The starting design is a nanobody that rests against its target, a plasmid stabilization protein from Cyanophyceae, mainly through its CDR3 loop.

Target sequence: MQVEFRKTFKQDLRDIKDRKVLERIRAAIEEVENASSLLSVANVKSIQGHVGYYRIRIGDFRLGLYLDKSVVAFVRVLHRKEMYRYFP

Starting nanobody: QVQLQESGGGLVQAGGSLRLSCAASGREEDDFDMGWFRQAPGKEREFVAAISSDGSSTNYADSVKGRFTISRDNAKNTVYLQMNSLKPEDTAVYYCAAGIMIGDFFFIQYWGQGTQVTVSS

Co-folded model of the target and the binder:
Amino acid sequence: MQVEFRKTFKQDLRDIKDRKVLERIRAAIEEVENASSLLSVANVKSIQGHVGYYRIRIGDFRLGLYLDKSVVAFVRVLHRKEMYRYFP
Amino acid sequence: QVQLQESGGGLVQAGGSLRLSCAASGREEDDFDMGWFRQAPGKEREFVAAISSDGSSTNYADSVKGRFTISRDNAKNTVYLQMNSLKPEDTAVYYCAAGIMIGDFFFIQYWGQGTQVTVSS
């Protein structure tokens, strides 16, 4: 699937210091790029009440995604406690 | 969309030098960190070098440090890889990449099509 990075996602990435979390995010992006369907990606769930919005679980972090046809926008990467406040 | 076009590949003798160029074009000319990856036959694509969007920070794979230099000309939206003291093991398809560097992690958003570099002994 085609992948895009929103400016908010790029900014969120700059705030992450944990190298293990950064590597898992990189691996998750590659998995999405190689996937034919977003729901086939590990640890993906849709966000209830928000059509087209998904998240990927990475430890205590969440990747916030938006799917438009075959393009997956990476919108946010936040700690799970912050996710409800800022995403969608 | 951003399109990346590599040039400057070719055949060169061991110990020689080659300069690769990557021109970026498209409607979304966001400030990208830029880099080079390479893929030898039968091997995984591997990181070579990266440069920050303003040119202030560079990273190199250990295998190329001291021999390769990455630079950029933002007025031309072009990144360069100067490859000196080339070895047969540098033989690969070289790919330009655009994205974001966080520490030594390079998160790639766009890939070029690749240019062949062949180093003969």

Numbering runs sequentially along each chain, with no antibody scheme. All structures and binding outcomes here are computed predictions, not measurements.

The nanobody's Ile100, Ile102, Phe105, Phe107 and Gln109 cover a largely helical surface that includes the target's Phe5, Leu13, Leu22 and Ile29. Its Asp30 and Asp104 form salt bridges with the target's Lys10 and Arg19, respectively. Each step makes one or more swaps in the incumbent, the best nanobody so far, and is judged against it.

## Step 1: Position 100

Problem. Ile100 lies against the target's Phe5, Lys10 and Arg14. How does swapping isoleucine 100 to leucine alter predicted recognition?

Solution. Recognition is essentially unchanged, and the incumbent stays. The pose shifts, and leucine meets the target's Phe5, Phe9 and Leu13. These equally sized hydrophobic side chains seem to serve about equally well.

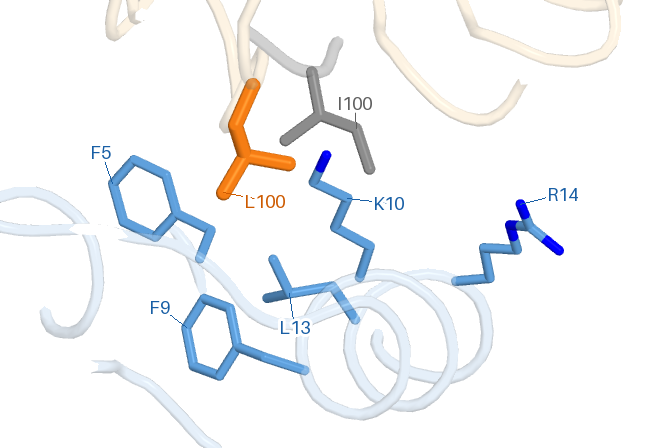
Isoleucine 100 to leucine near the target's Phe5, Phe9 and Leu13, with the old side chain gray, the new one orange and target residues blue. In every panel, a dashed line is a polar contact in that particular model; the description keeps to bonds found in a majority of the models.

## Step 2: Positions 104 and 105

Problem. Asp104 pairs with the target's Arg19, while Phe105 touches its Arg19, Leu22 and Glu23. Is any binding penalty predicted from aspartate 104 to serine with phenylalanine 105 to tyrosine?

Solution. Yes, a large one, and the variant cannot be placed reliably. Serine removes a charge and tyrosine adds a hydroxyl; this step alone cannot divide the blame.

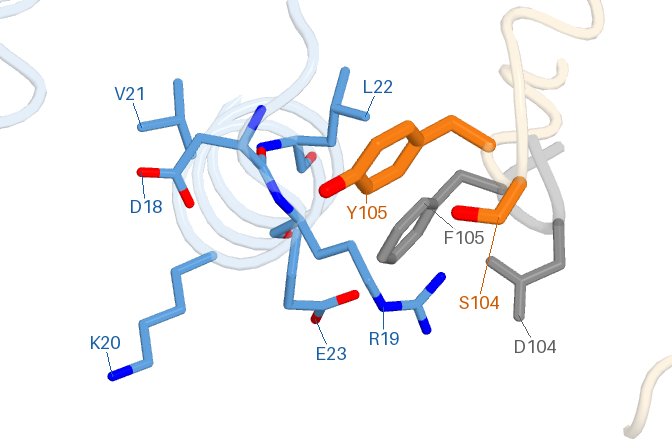
Aspartate 104 to serine and phenylalanine 105 to tyrosine, laid onto the earlier pose near the target's Arg19, Leu22 and Glu23.

## Step 3: Position 107

Problem. Phe107 nestles among the target's Phe5, Leu13, Leu22, Ile25, Arg26 and Ile29. Would you expect phenylalanine 107 to glutamate to loosen the nanobody's hold?

Solution. Yes, the predicted hold loosens greatly, and no dependable pose emerges. Stripping water from a carboxylate in such oily surroundings is probably too costly, even with the target's Arg26 nearby.

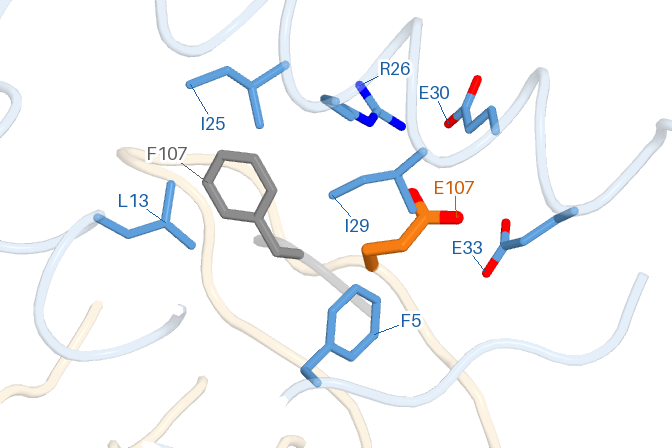
Phenylalanine 107 to glutamate, with the target's Phe5, Leu13, Arg26 and Ile29.

## Step 4: Position 107

Problem. Phe107 fills that same mostly hydrophobic patch. Explain whether phenylalanine 107 to valine gains or loses predicted affinity.

Solution. It loses affinity, though less than with glutamate, and its placement is uncertain. Valine is hydrophobic but probably too short to span the patch, suggesting that size matters too.

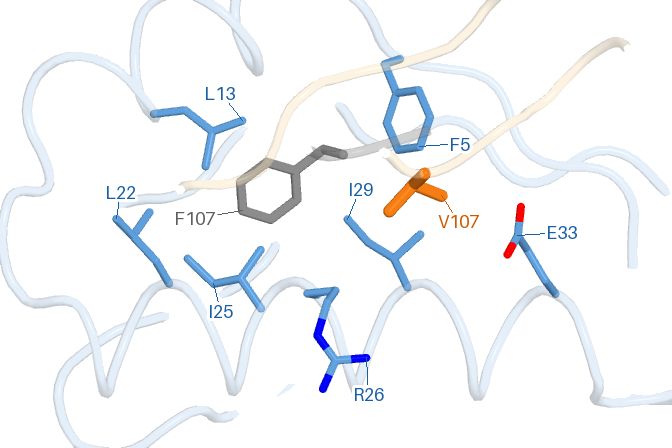
Phenylalanine 107 to valine, with the target's Phe5, Leu13, Leu22 and Ile29.

## Step 5: Position 105

Problem. Phe105 leans on the target's Arg19, Leu22 and Glu23. How does phenylalanine 105 to tyrosine, by itself, alter modelled recognition?

Solution. Recognition worsens. Tyrosine exchanges those partners for the target's Arg26, perhaps because its hydroxyl fits poorly in the original spot. The loss is smaller than in step 2, suggesting that removing Asp104 also hurt there.

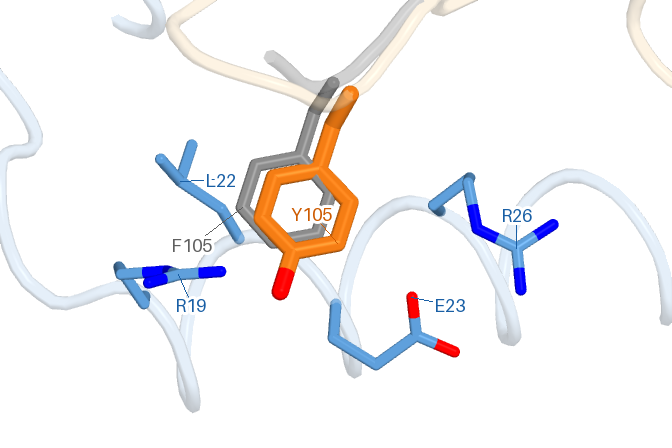
Phenylalanine 105 to tyrosine, with the target's Arg19, Leu22, Glu23 and Arg26.

## Step 6: Position 100

Problem. Ile100 sits between the target's Phe5, Lys10 and Arg14. Any predicted binding penalty from isoleucine 100 to arginine?

Solution. Yes, a heavy one, with no trustworthy pose. Arginine brings a long, positive side chain toward a lysine and an arginine, so repulsion and lost hydrophobic packing are likely causes.

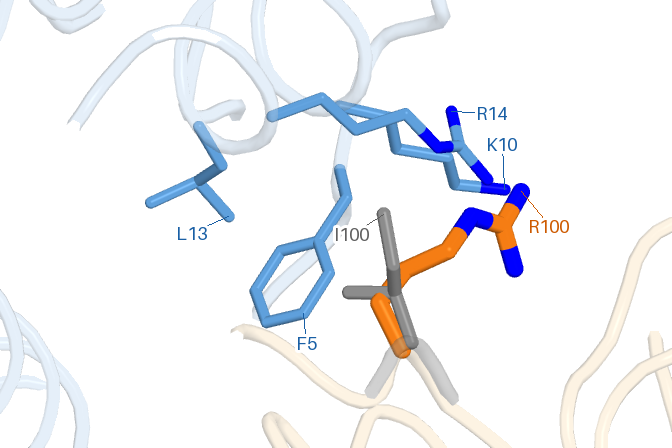
Isoleucine 100 to arginine, laid onto the earlier pose near the target's Phe5, Lys10 and Arg14.

## Step 7: Position 31

Problem. Asp31, in CDR1, has no lasting contact with the target. Would you expect aspartate 31 to serine to loosen the hold?

Solution. No, the predicted hold tightens, and this variant becomes the incumbent. Serine makes no lasting contact either, so the contacts do not explain the gain. Easing charge crowding within this acidic loop is one possibility.

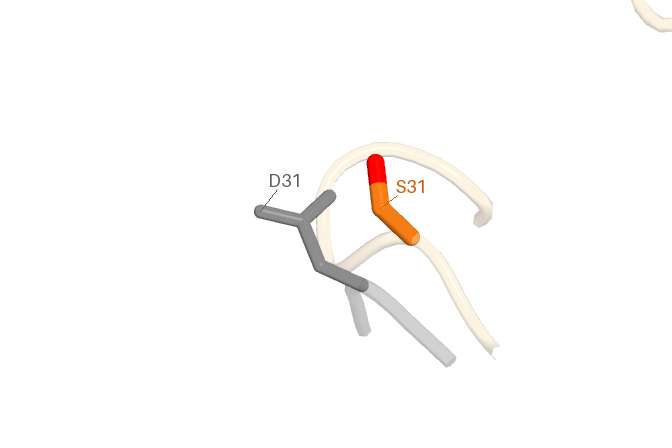
Aspartate 31 to serine, with no target residue close enough to draw.

## Step 8: Positions 105 and 107

Problem. Phe105 now touches the target's Arg19, Leu22, Glu23 and Arg26, and Phe107 keeps its hydrophobic patch. Does phenylalanine 105 to leucine with phenylalanine 107 to leucine gain or lose predicted affinity?

Solution. It loses affinity. Leu105 retains only the target's Glu23 and Arg26, and Leu107 only its Ile29. The smaller side chains apparently cover too little surface, though their separate costs are unknown.

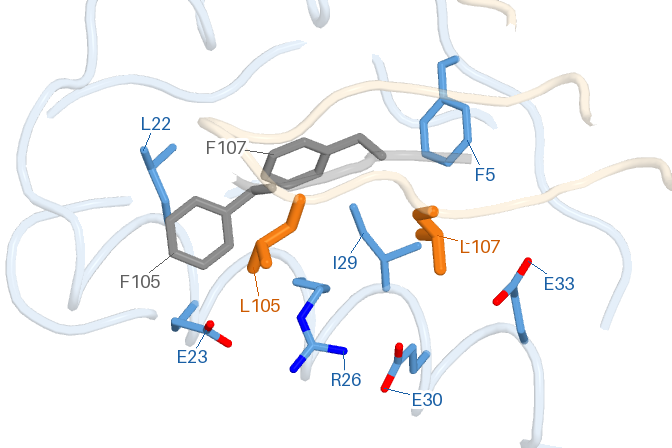
Phenylalanine 105 to leucine and phenylalanine 107 to leucine, with the target's Leu22, Glu23, Arg26 and Ile29.

## Step 9: Position 53

Problem. Ser53, in CDR2, has no consistent partner on the target. How does serine 53 to tryptophan alter predicted recognition?

Solution. Recognition improves, and Trp53 joins Ser31 in the incumbent. The indole lies against the target's Arg14, plausibly because a broad aromatic face suits arginine's flat, positive end. The backbone of the nanobody's Ser31 also gains a hydrogen bond to that arginine.

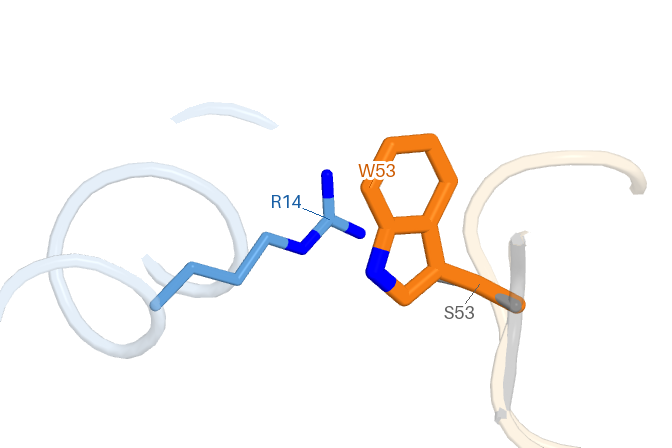
Serine 53 to tryptophan beside the target's Arg14, with the old binder laid onto the new pose.

## Step 10: Position 53

Problem. Trp53 rests on the target's Arg14. Is a binding penalty expected from tryptophan 53 to aspartate?

Solution. No penalty is predicted, and no bonus, so Trp53 stays. In a shifted pose, aspartate forms salt bridges with the target's Lys10 and Arg14. Charge pairing appears to compensate for the lost aromatic contact.

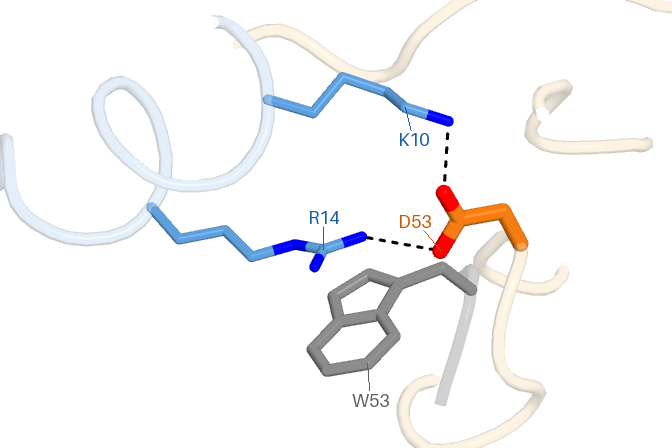
Tryptophan 53 to aspartate, with the target's Lys10 and Arg14.

## Step 11: Positions 53 and 109

Problem. Trp53 covers the target's Arg14; Gln109 touches its Glu4 and hydrogen bonds to its Phe5 backbone. Would you expect tryptophan 53 to serine with glutamine 109 to glutamate to loosen the hold?

Solution. No, the modelled hold is about the same, and neither swap is kept. The pose moves and Ser53 has no steady partner, while Glu109 keeps the backbone bond and pairs with the target's Lys10. That salt bridge may offset losing tryptophan, but glutamate is not tested alone.

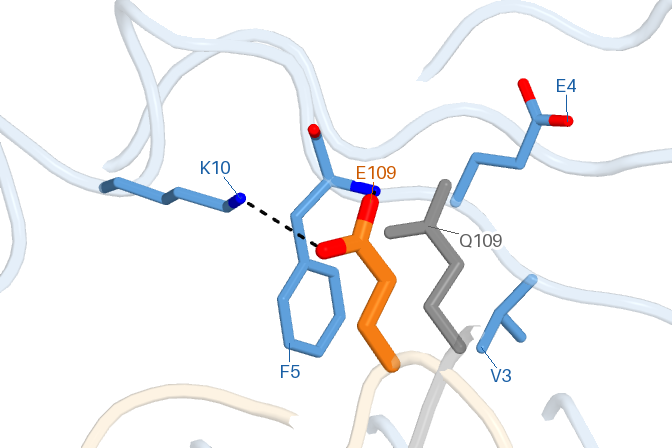
Glutamine 109 to glutamate, with the target's Val3, Glu4, Phe5 and Lys10.

## Step 12: Position 31

Problem. Ser31 hydrogen bonds to the target's Lys10 and, through its own backbone, to the target's Arg14. Explain whether serine 31 to arginine gains or loses predicted affinity.

Solution. It loses a great deal, and no reliable pose is found. A bulky positive group probably crowds and repels these basic residues. Aspartate also fares worse than serine here, so small and neutral seems preferable.

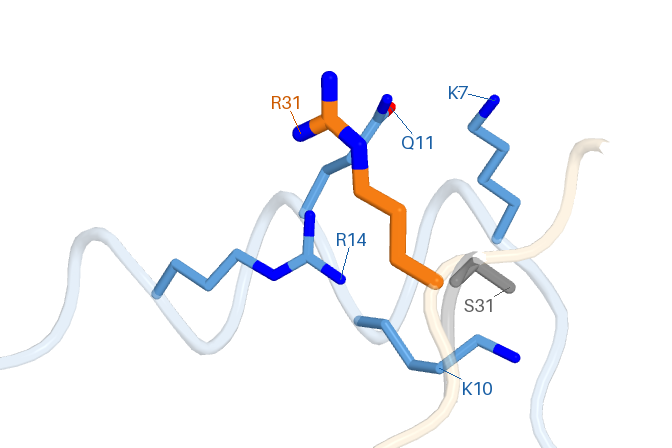
Serine 31 to arginine, laid onto the earlier pose near the target's Lys7, Lys10 and Arg14.

## Step 13: Positions 53 and 102

Problem. Trp53 meets the target's Arg14, and Ile102 its Leu13, Leu22 and Arg26. How does tryptophan 53 to tyrosine with isoleucine 102 to alanine alter computed recognition?

Solution. Recognition hardly changes, and the incumbent stands. In an altered pose, tyrosine still meets the target's Arg14 and alanine still reaches both leucines. The nanobody's Asp33 also pairs with that arginine, so rearrangement may make up for the smaller side chains.

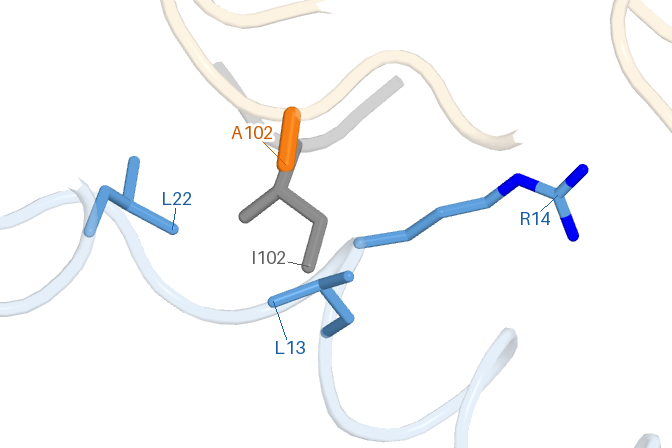
Isoleucine 102 to alanine near the target's Leu13, Arg14 and Leu22, with the old binder laid onto the new pose.

## Step 14: Position 32

Problem. Phe32 only grazes the target's Lys10. Any predicted binding penalty from phenylalanine 32 to aspartate?

Solution. Yes, there is a penalty. Aspartate forms a salt bridge with that lysine, but the pose shifts and the nanobody's Ser31 and Trp53 both let go of the target's Arg14. The phenylalanine may support the loops in a way one salt bridge cannot replace.

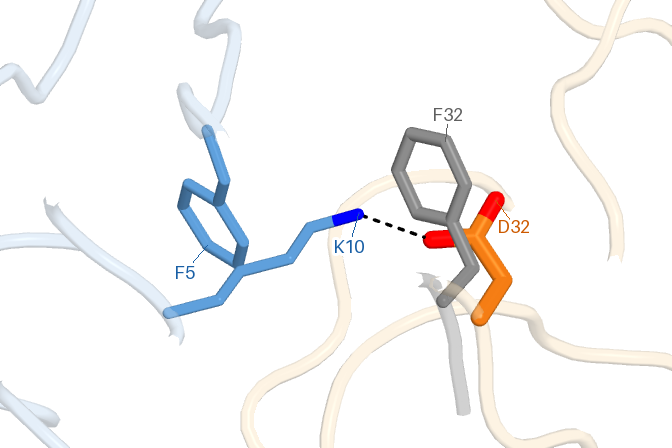
Phenylalanine 32 to aspartate, with the target's Phe5 and Lys10.

## Step 15: Position 52

Problem. Ser52 makes no sustained target contact. Would you expect serine 52 to aspartate to loosen the hold?

Solution. No, the predicted hold tightens, and Asp52 enters the incumbent. It forms a salt bridge with the target's Arg14, while the neighbouring Trp53 gains contact with the target's Lys7 and Lys10. The likely advantage is having charge pairing and aromatic packing together, where step 10 traded one for the other.

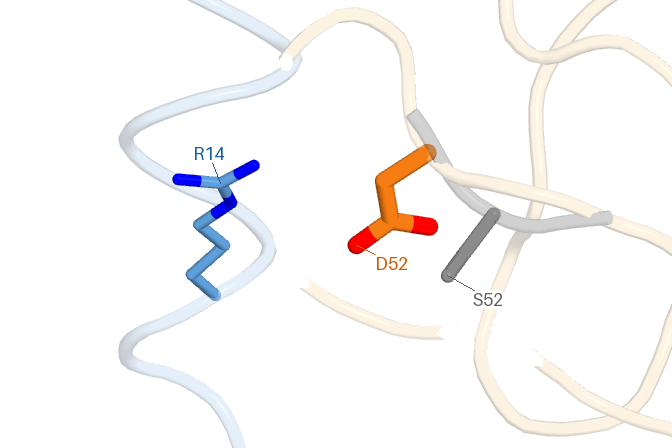
Serine 52 to aspartate, with the target's Arg14.

## Step 16: Position 102

Problem. Ile102 now lies against the target's Leu22 and Arg26. Does isoleucine 102 to methionine gain or lose modelled affinity?

Solution. It loses affinity sharply. Methionine reaches the target's Leu13, Ile25, Arg26 and Ile29, so the contacts alone do not explain the drop. Its longer, more flexible chain may fit awkwardly, which would agree with the tolerance of short alanine in step 13's pair.

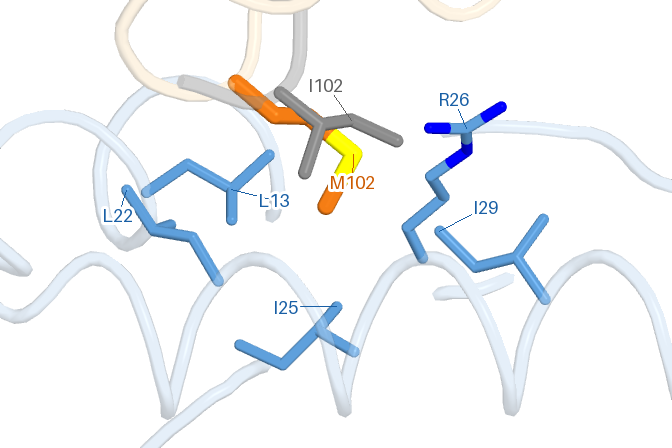
Isoleucine 102 to methionine, with the target's Leu13, Leu22, Ile25, Arg26 and Ile29.

## Step 17: Positions 100 and 101

Problem. Ile100 touches the target's Phe5, Phe9, Lys10 and Leu13, while Met101 just brushes that leucine. How does isoleucine 100 to leucine with methionine 101 to isoleucine alter predicted recognition?

Solution. Recognition improves, and both swaps pass into the incumbent. Leu100 meets the target's Phe5, Lys10 and Leu13, Ile101 remains peripheral, and the nanobody's Asp104 regains its salt bridge with the target's Arg19. The loop may sit better, but neither swap can claim the credit: leucine alone was neutral only in an earlier background.

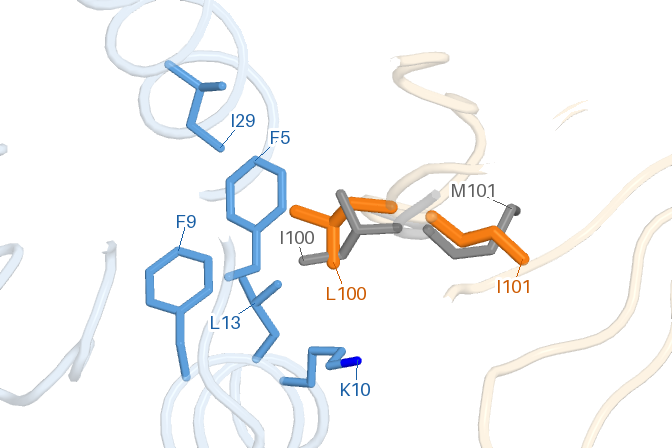
Isoleucine 100 to leucine and methionine 101 to isoleucine, with the target's Phe5, Lys10 and Leu13.

## Step 18: Position 101

Problem. Ile101 only skims the target's Leu13. Is any binding penalty predicted from isoleucine 101 to tyrosine?

Solution. Yes, a severe one, so Ile101 stays. Tyrosine finds no steady target partner, and the nanobody's Phe107 loses touch with the target's Val3. These modest changes hardly explain the loss; the bulky ring may disturb CDR3's shape.

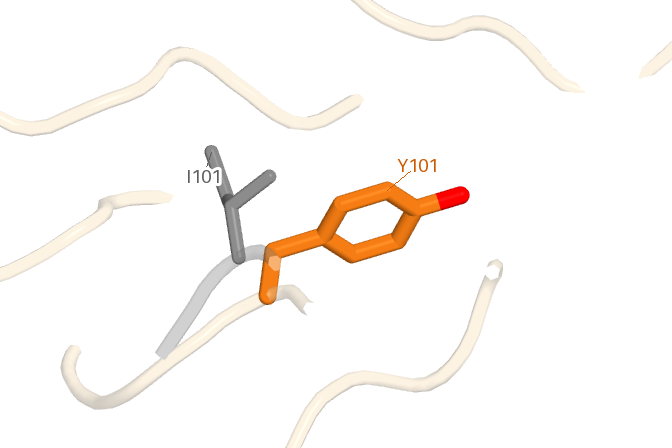
Isoleucine 101 to tyrosine, with no target residue close enough to draw.

## What the target wants

The best design comes from step 17 and carries Ser31, Asp52, Trp53, Leu100 and Ile101. It is predicted to bind far better than the start, with a confidently modelled interface.

Final nanobody: QVQLQESGGGLVQAGGSLRLSCAASGREEDSFDMGWFRQAPGKEREFVAAIDWDGSSTNYADSVKGRFTISRDNAKNTVYLQMNSLKPEDTAVYYCAAGLIIGDFFFIQYWGQGTQVTVSS

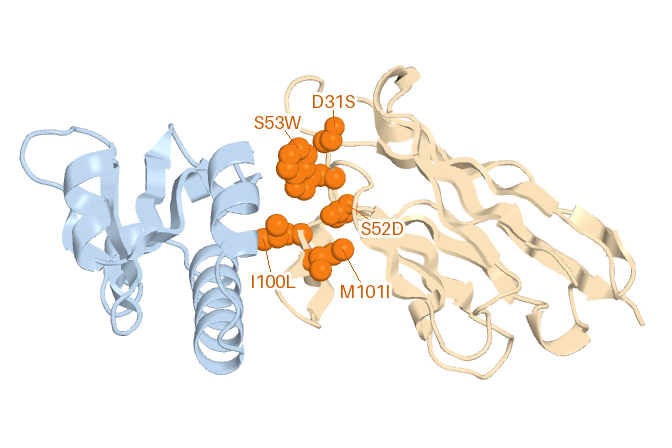
The final complex, with the target pale blue, the binder pale orange and side chains that differ from the start as orange spheres.

The predictions favor a hydrophobic CDR3. The nanobody's Phe107, finally against the target's Val3, Phe5, Ile29, Glu30 and Glu33, outperforms every replacement tried. Position 105 prefers phenylalanine, beside the target's Arg26. Position 100 suits leucine or isoleucine, and isoleucine serves well at 101 and 102. Around this core, the nanobody's Asp104 pairs with the target's Arg19, and its Gln109 hydrogen bonds to the target's Val3 backbone.

For the target's basic patch, the predictions favor acidic and aromatic partners together. The nanobody's Asp52, Asp54 and Ser56 engage the target's Arg14, while its Trp53 covers the target's Lys7, Lys10 and Arg14. Small, neutral Ser31 offers a backbone hydrogen bond to the target's Lys10.

In the nanobody, the predictions argue against arginine at 31 or 100, aspartate at 32, tyrosine at 101 or 105, methionine at 102, and a small or charged residue at 107. Extra contacts and salt bridges appear to help only when the surrounding fit is preserved.